Side-chain replacements in a nanobody against a DUF448 protein

The target was a DUF448 domain-containing protein from Mollicutes.

Target sequence, possibly a single domain: MKHTPLRTCLITREKLPKNQLLRIVKTKDQGVIFDSTGKMNGRGAYIKNDIKVIKKAKQKKLLSKHFETDVHASLYETLEAMCHDA

Starting nanobody, numbered sequentially rather than by an antibody scheme: QVQLVESGGGSVQAGGSLRLSCAASGTTLSDSLNGWFRQAPGKEREGVAALNPGRGSTYYADSVKGRFTVSLDNAKNTVYLQMNSLKPEDTALYYCAAVDPNAPGFYWGGPASYWGQGTQVTVSA

Co-folded model of the target and the binder:
Amino acid sequence: MKHTPLRTCLITREKLPKNQLLRIVKTKDQGVIFDSTGKMNGRGAYIKNDIKVIKKAKQKKLLSKHFETDVHASLYETLEAMCHDA
Amino acid sequence: QVQLVESGGGSVQAGGSLRLSCAASGTTLSDSLNGWFRQAPGKEREGVAALNPGRGSTYYADSVKGRFTVSLDNAKNTVYLQMNSLKPEDTALYYCAAVDPNAPGFYWGGPASYWGQGTQVTVSA
């Protein structure tokens, strides 16, 4: 199958192709980090690759709530910098 | 081996401008997520501005938005921070940082990041 699998955006609840989403993973050793490959082992979450959605997640600390742990502010900064603005 | 060398720090009165430079070797900044952190005495290090040249995207801290601009000179492999309308609150040690955005997992400023030695910026009232 040549189609990109769909995943649900944590923030908007939209089901989107994985290539329109940024994956975040909670790891045992490095905490909550951006998964650039999409293939890292661990509990994952997806956020729409959209600057307004990322800023909402930062403002409301939604990754910390989802992963039930503190998330470094620089993770949200990373997501903003990896975001593809249209 | 990767080296990042900052320059351009100094003392300036409030309202003034400074331009920080970070020359890189051992890595190509156009292929990295790079930019600037700062740390004032007794405070946590904070991200100031970031540039992802491969995606054409930037990040700016709310406290500097509209006053600071990050940019890259590919030919010199150097990232700049243009700092305008400086305030005493901008006083800090400024660090250049870079990370490979193709590393499996990361956040910029995290363990996989490369850092410069820092350059001091002091803004007097």
């Amino acid at each position: 199958m040549k189609h990109t699998p769909l995943r649900t955006c944590l923030i908007t609840r939209e089901k989107l192709p994985k290539n329109q989403l940024l994956r975040i993973v909670k790891t045992k050793d490095q905490g909550v980090i951006f998964d650039s490959t999409g293939k890292m082992n661990g509990r994952g979450a997806y956020i729409k690759n959209d600057i307004k959605v990322i800023k909402k997640a930062k403002q409301k600390k939604l990754l910390s709530k989802h992963f039930e742990t503190d998330v470094h502010a620089s993770l949200y900064e990373t997501l903003e910098a990896m975001c593809h603005d249209a | 081996q990767v080296q990042l060398v900052e320059s351009g720090g100094g003392s300036v009165q409030a309202g003034g401008s400074l331009r920080l430079s970070c020359a890189a070797s051992g890595t190509t900044l156009s292929d990295s997520l790079n930019g600037w952190f700062r740390q004032a005495p007794g405070k946590e290090r904070e991200g100031v501005a970031a540039l992802n040249p491969g995606r054409g995207s930037t990040y700016y801290a709310d406290s500097v938005k509209g006053r600071f601009t990050v940019s890259l000179d590919n030919a010199k492999n150097t990232v700049y921070l243009q700092m305008n309308s400086l305030k005493p609150e901008d006083t800090a040690l400024y660090y250049c940082a870079a990370v490979d955005p193709n590393a499996p997992g990361f956040y910029w400023g995290g363990p996989a990041s490369y850092w410069g030695q820092g350059t001091q910026v002091t803004v007097s009232a």

All structures and binding effects described here were inferred by computation, and none was observed experimentally.

1. Replacing the binder's tyrosine 59 with arginine and glycine 105 with arginine was a large predicted loss for binding. In the parent, the starting design, Tyr59 of CDR2 lay against the target's Glu77 and Glu80, while Gly105 of CDR3 grazed Gln30, Ile33, Phe34 and Met40. Arginine might seem suited to those glutamates, but the mutant could not be placed reliably on the target. Either replacement could have been responsible.

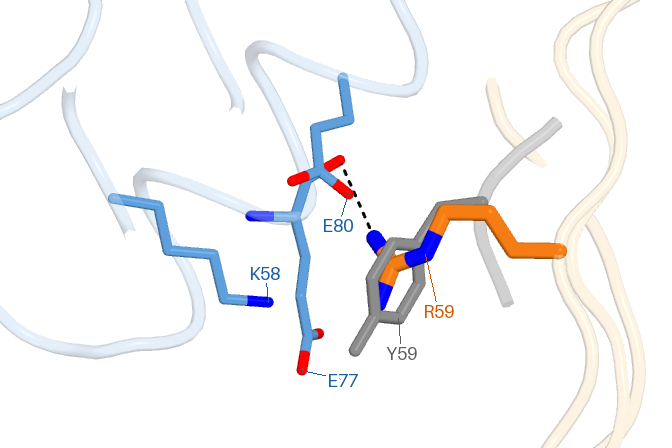
Tyrosine 59 to arginine, with the old side chain in gray, the new one in orange and the target's Lys58, Glu77 and Glu80 in blue. Throughout, dashed lines are the polar contacts of just the one model drawn; some don't hold up in repeat predictions, and the text doesn't count them.

2. Next came tyrosine 107 to histidine with tryptophan 108 to tyrosine, both in CDR3, and predicted affinity worsened sharply. Tyr107 had nestled among the target's Ile33, His72, Ser74 and Leu75. Trp108 had hydrogen-bonded to the target's Glu77 and, through its backbone, to Thr78. No dependable complex emerged, perhaps because smaller rings filled this site poorly, although the two effects could not be separated.

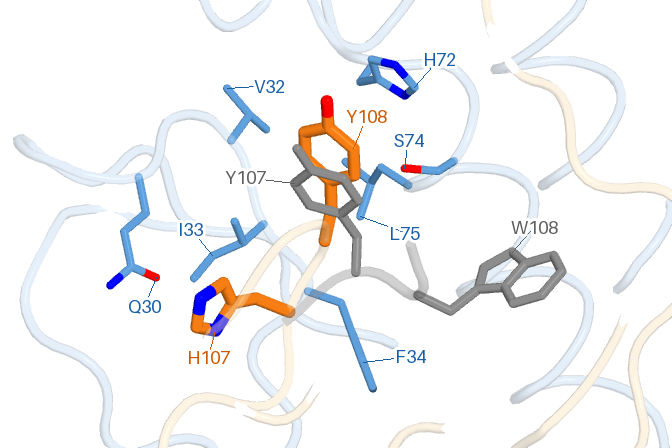
Tyrosine 107 to histidine and tryptophan 108 to tyrosine, with target residues including Ile33, His72, Ser74 and Leu75.

3. Put simply, serine 32 to tyrosine was predicted to make the binder stick much less tightly. This CDR1 serine had no lasting contact with the target, yet the mutant's binding position became uncertain. The contacts did not explain the result.

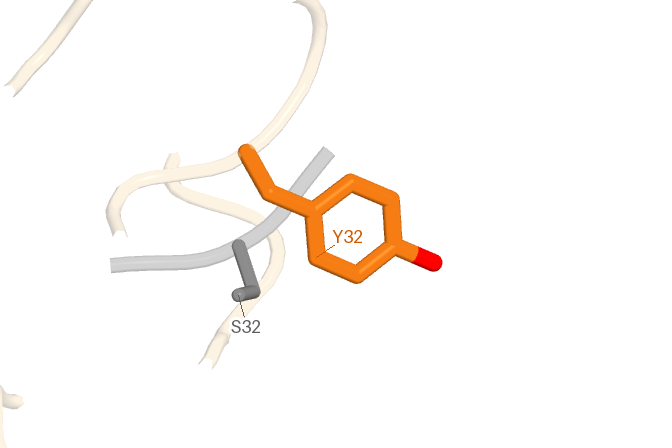
Serine 32 to tyrosine, with no target residue near enough to be drawn.

4. Judged against the parent, the mutant with serine 57 to arginine and phenylalanine 106 to valine had a far looser predicted hold. Ser57 of CDR2 had touched the target's Ala81 and hydrogen-bonded to its backbone. Phe106 of CDR3 had rested against the target's Phe34 and Thr78 and formed a backbone-to-backbone hydrogen bond with Phe34. The model found no convincing arrangement, which could reflect crowding by arginine, loss of the aromatic ring, or both.

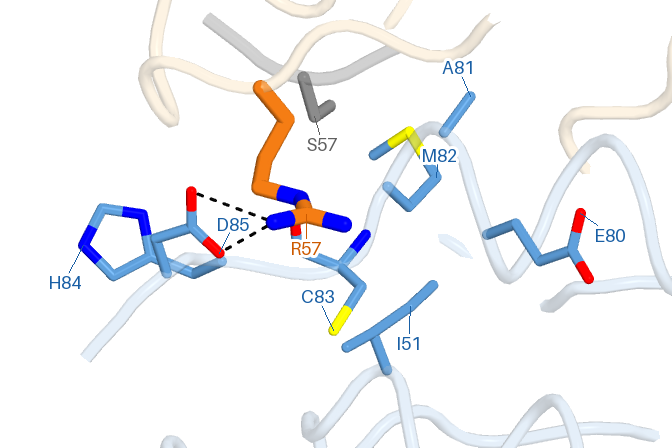
Serine 57 to arginine, with target residues including Glu80, Ala81, Met82 and His84.

5. Glycine 105 to serine was a clear loss for predicted binding. The serine pressed against the target's Ile33 and Met40, which glycine had only brushed, and the binder's Tyr59 reached the target's Ala81. However, the binder's Asn52 lost its hydrogen bond to the Ala81 backbone, and its Arg55 lost both hydrogen bonding and packing with Met82. Even a small side chain here seemed to shift the binder at the expense of CDR2.

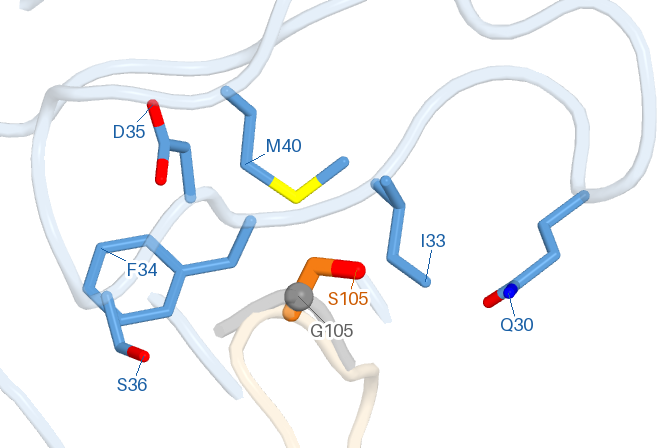
Glycine 105 to serine, with target residues including Ile33, Phe34 and Met40.

6. With tryptophan 108 to glutamate, predicted affinity worsened greatly. Tryptophan's ring nitrogen can donate a hydrogen bond to the target's Glu77, whereas glutamate would bring a like charge and far less nonpolar surface. Both differences may have mattered, but the modelled complex was too uncertain to show new contacts.

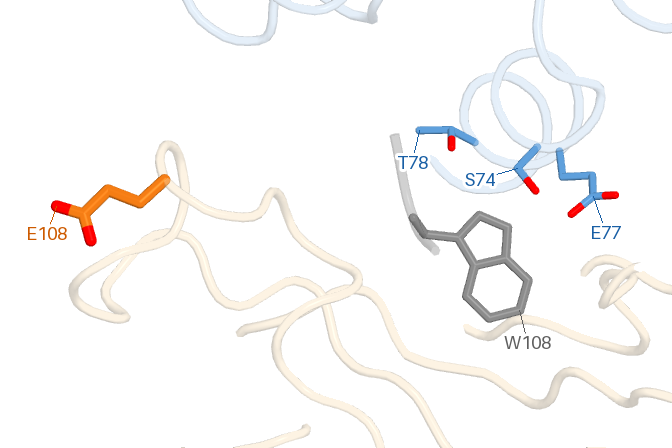
Tryptophan 108 to glutamate, laid onto the parent's pose, with the target's Ser74, Glu77 and Thr78.

7. In short, tryptophan 108 to arginine left the binder expected to stick far less tightly. Arginine could in principle pair with the target's Glu77, yet this mutant also lacked a trustworthy binding position. Since both charges fared badly, the site probably needed tryptophan's broad, flat shape more than an electrostatic partner.

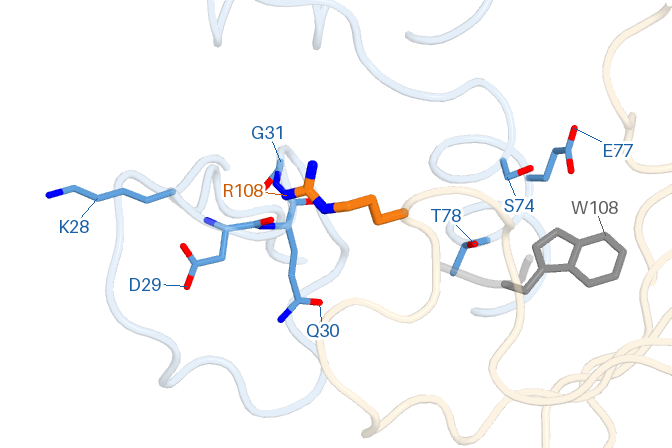
Tryptophan 108 to arginine, laid onto the parent's pose, with target residues including Gln30, Ser74, Glu77 and Thr78.

8. Compared with the parent, the glycine 105 to aspartate mutant held the target far more loosely in the prediction. No credible complex was obtained. Aspartate would put bulk and charge beside the target's nonpolar Ile33, Phe34 and Met40. Together with the serine result, this suggested that the loop needed glycine's small size or backbone freedom.

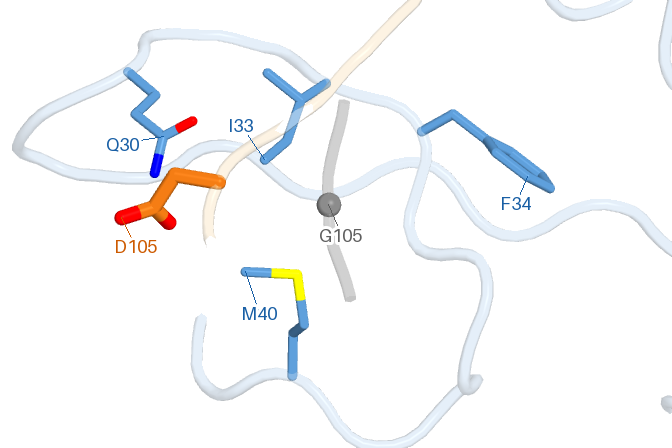
Glycine 105 to aspartate, laid onto the parent's pose, with the target's Gln30, Ile33, Phe34 and Met40.

9. Phenylalanine 106 to isoleucine was a heavy computed loss for binding. The side chain stayed hydrophobic, but the mutant found no well-defined place on the target. A branched aliphatic group probably could not reproduce the ring's fit against the target's Phe34 and Thr78. The earlier valine mutant agreed with this reading, though it carried a second replacement.

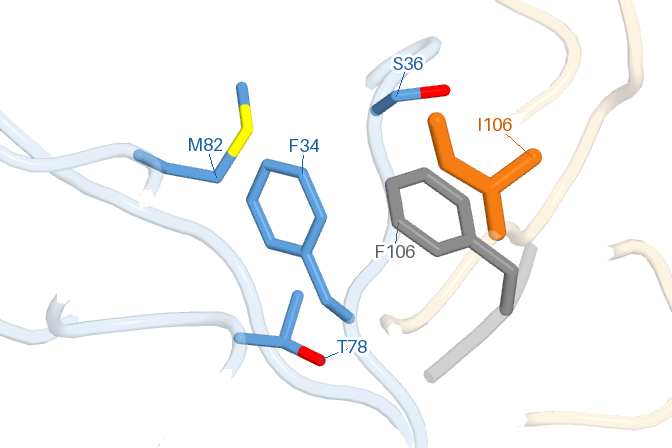
Phenylalanine 106 to isoleucine, with the target's Phe34, Ser36, Thr78 and Met82.

10. For proline 101 to isoleucine, in CDR3, predicted affinity improved. Proline had leaned on the target's Met82, whereas isoleucine only skimmed Met82 and Ser36. The gains lay elsewhere, as the binder's Leu33 met the target's Thr78 and the binder's Phe106 met Met82. Removing proline's backbone constraint may have let these hydrophobic side chains settle against the helix. This mutant became the parent.

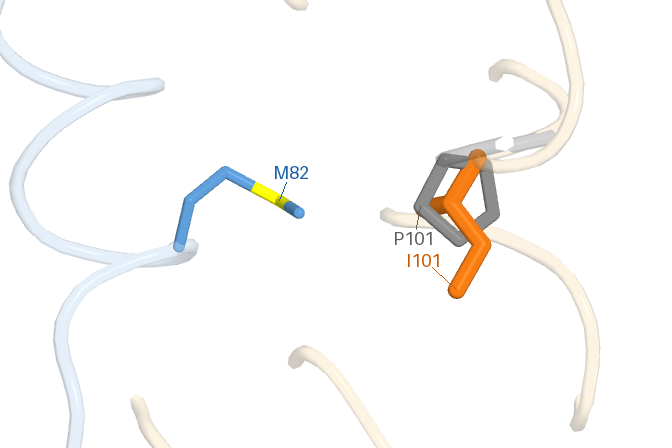
Proline 101 to isoleucine, with the target's Met82.

11. Simply put, leucine 33 to tyrosine made the modelled binder stick much less tightly. The new CDR1 side chain touched the same target residues as leucine, Thr78 and Ala81, but the binder's Trp108 no longer lay against Glu77. The larger, more polar ring may have disturbed the fit along the helix, although the contact changes were modest for so large a drop.

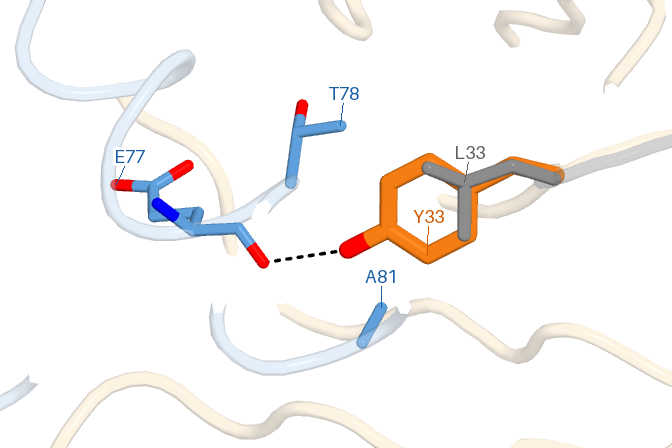
Leucine 33 to tyrosine, with the target's Glu77, Thr78 and Ala81.

12. Set against the parent, the tryptophan 108 to glycine mutant had a much looser computed grip. The parent's Trp108 had covered the target's Glu77 and hydrogen-bonded to Thr78 through its backbone. Glycine could in principle keep that bond, yet no reliable complex formed in the model, again pointing to the side chain as an anchor.

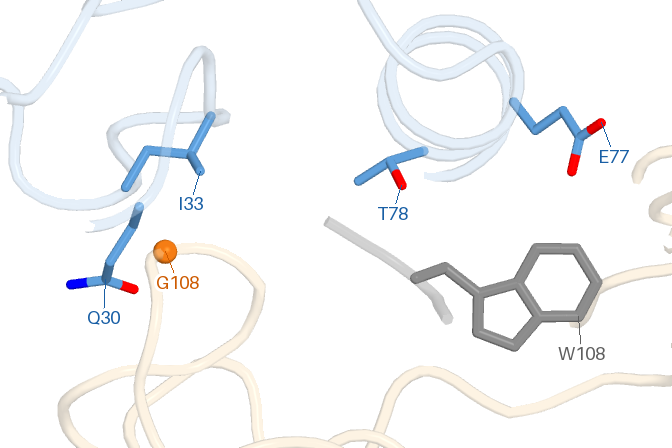
Tryptophan 108 to glycine, laid onto the parent's pose, with the target's Gln30, Ile33, Glu77 and Thr78.

13. Alanine 112 to aspartate, in CDR3, was a predicted gain for binding. Neither side chain touched the target consistently, but the interface rearranged. The binder's Leu33 traded the target's Thr78 for Met82, and the framework engaged the target's Glu77 through Phe37 packing and a Gly47 backbone hydrogen bond. Meanwhile, the binder's Asn52 and Ser57 lost their hydrogen bonds to the target's Ala81 backbone. The benefit was presumably indirect, and the mutant became the parent, with Ile101 retained.

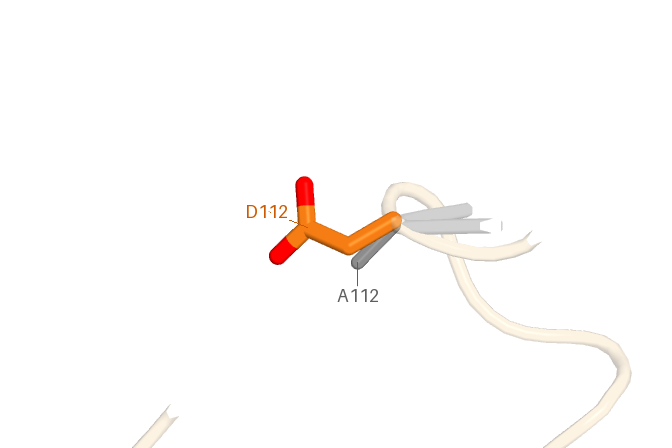
Alanine 112 to aspartate, with no target residue within drawing range.

14. Arginine 55 to asparagine was combined with glycine 105 to tyrosine, and computed affinity worsened severely. Arg55 of CDR2 had lain against the target's His84 and hydrogen-bonded to it, while Gly105 had sat lightly beside the target's Ile33, Phe34, Asp35 and Met40. The mutant's placement was unresolved. Earlier results at position 105 made the bulky tyrosine a plausible cause, but the asparagine was never tested alone.

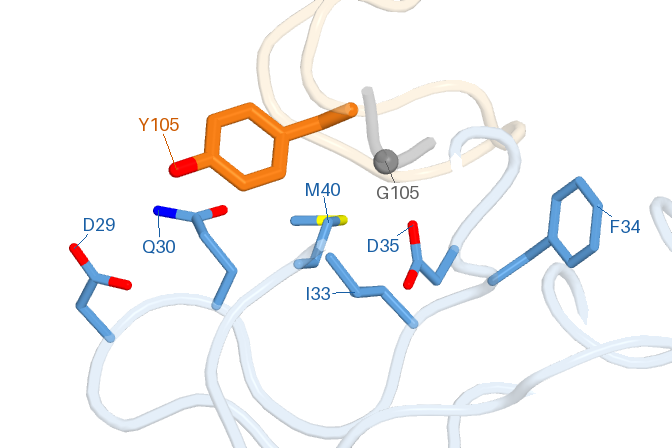
Glycine 105 to tyrosine, with target residues including Ile33, Phe34, Asp35 and Met40.

15. In plain terms, tryptophan 108 to phenylalanine was expected to make the binder stick far less tightly. The residue kept its backbone hydrogen bonds to the target's Ser74 and Thr78, and its ring still touched Thr78, but it lost tryptophan's contacts with Glu77 and Ala81. Aromatic character alone was apparently insufficient, and the larger indole seemed necessary to span this face of the helix.

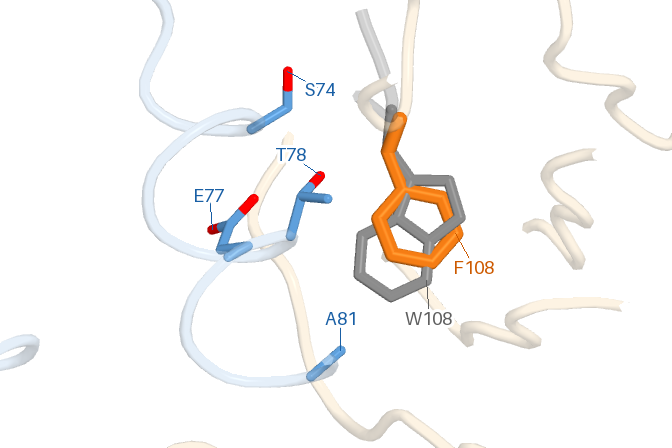
Tryptophan 108 to phenylalanine, with the target's Ser74, Glu77, Thr78 and Ala81.

16. Relative to the parent, the isoleucine 101 to phenylalanine mutant's predicted hold was neither appreciably firmer nor looser. Both side chains made only glancing contact with the target's Ser36. This tolerance fitted the idea that the earlier gain here came from removing proline rather than from a particular new contact. The parent kept Ile101.

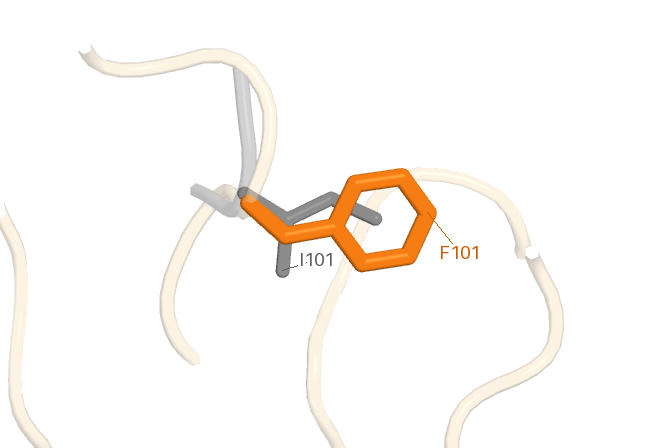
Isoleucine 101 to phenylalanine, with no target residue close enough to appear.

17. Arginine 55 to tyrosine together with serine 113 to alanine was a gain for predicted binding. Tyr55 stayed against the target's His84 without arginine's hydrogen bond, and an aromatic ring can be a good partner for histidine. Position 113, in CDR3, had no persistent target contact before or after. Neither replacement was isolated, so the credit could not be divided, and both were kept.

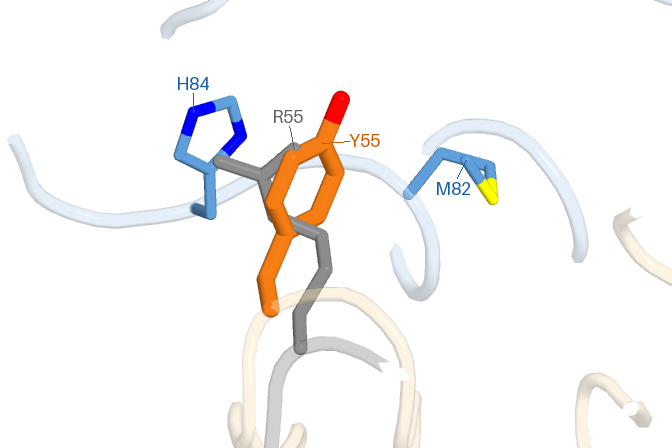
Arginine 55 to tyrosine, with the target's Met82 and His84.

That last mutant was the best design overall, carrying arginine 55 to tyrosine, proline 101 to isoleucine, alanine 112 to aspartate and serine 113 to alanine. Its interface was modelled with confidence, and it was predicted to bind far better than the start.

Final sequence: QVQLVESGGGSVQAGGSLRLSCAASGTTLSDSLNGWFRQAPGKEREGVAALNPGYGSTYYADSVKGRFTVSLDNAKNTVYLQMNSLKPEDTALYYCAAVDINAPGFYWGGPDAYWGQGTQVTVSA

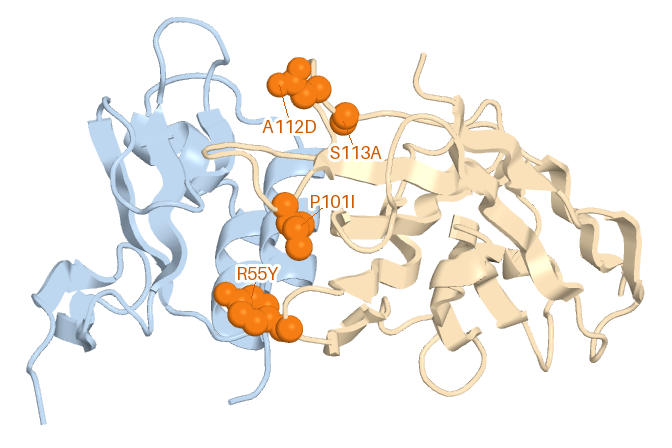
The whole final complex, with the target in pale blue, the binder in pale orange and the side chains that differ from the start as orange spheres.

The predictions favored a binder whose CDR3 bridged the target's strand around Phe34 and its helix from Ser74 to Met82. They favored phenylalanine at binder position 106, against the target's Phe34, Ser36, Thr78 and Met82, and tryptophan at 108, across Glu77, Thr78 and Ala81. The binder's Tyr107 filled the site around the target's Ile33, His72 and Leu75, though it was never varied alone. Backbone hydrogen bonds from the binder's Ala103, Pro104 and Phe106 fastened the loop to the target's Ser36 and Phe34, and glycine was preferred at 105.

Around this core, the predictions favored a compact hydrophobic residue, leucine, at binder position 33 beside the target's Thr78, Ala81 and Met82. The best design also set Tyr55 against the target's His84 and Tyr59 against Ile51 and Glu80. Its framework met the target's Glu77 through Phe37 and Gly47, and formed a salt bridge from Asp62 to the target's Lys55. Further gains came with isoleucine in place of proline at binder position 101, where phenylalanine served about as well, and with aspartate at 112, both apparently acting indirectly.

The changes to avoid, according to the predictions, were adding a side chain at binder position 105, trading the ring at 106 for a branched aliphatic group, shrinking or charging the residue at 108, and placing tyrosine at 32 or 33.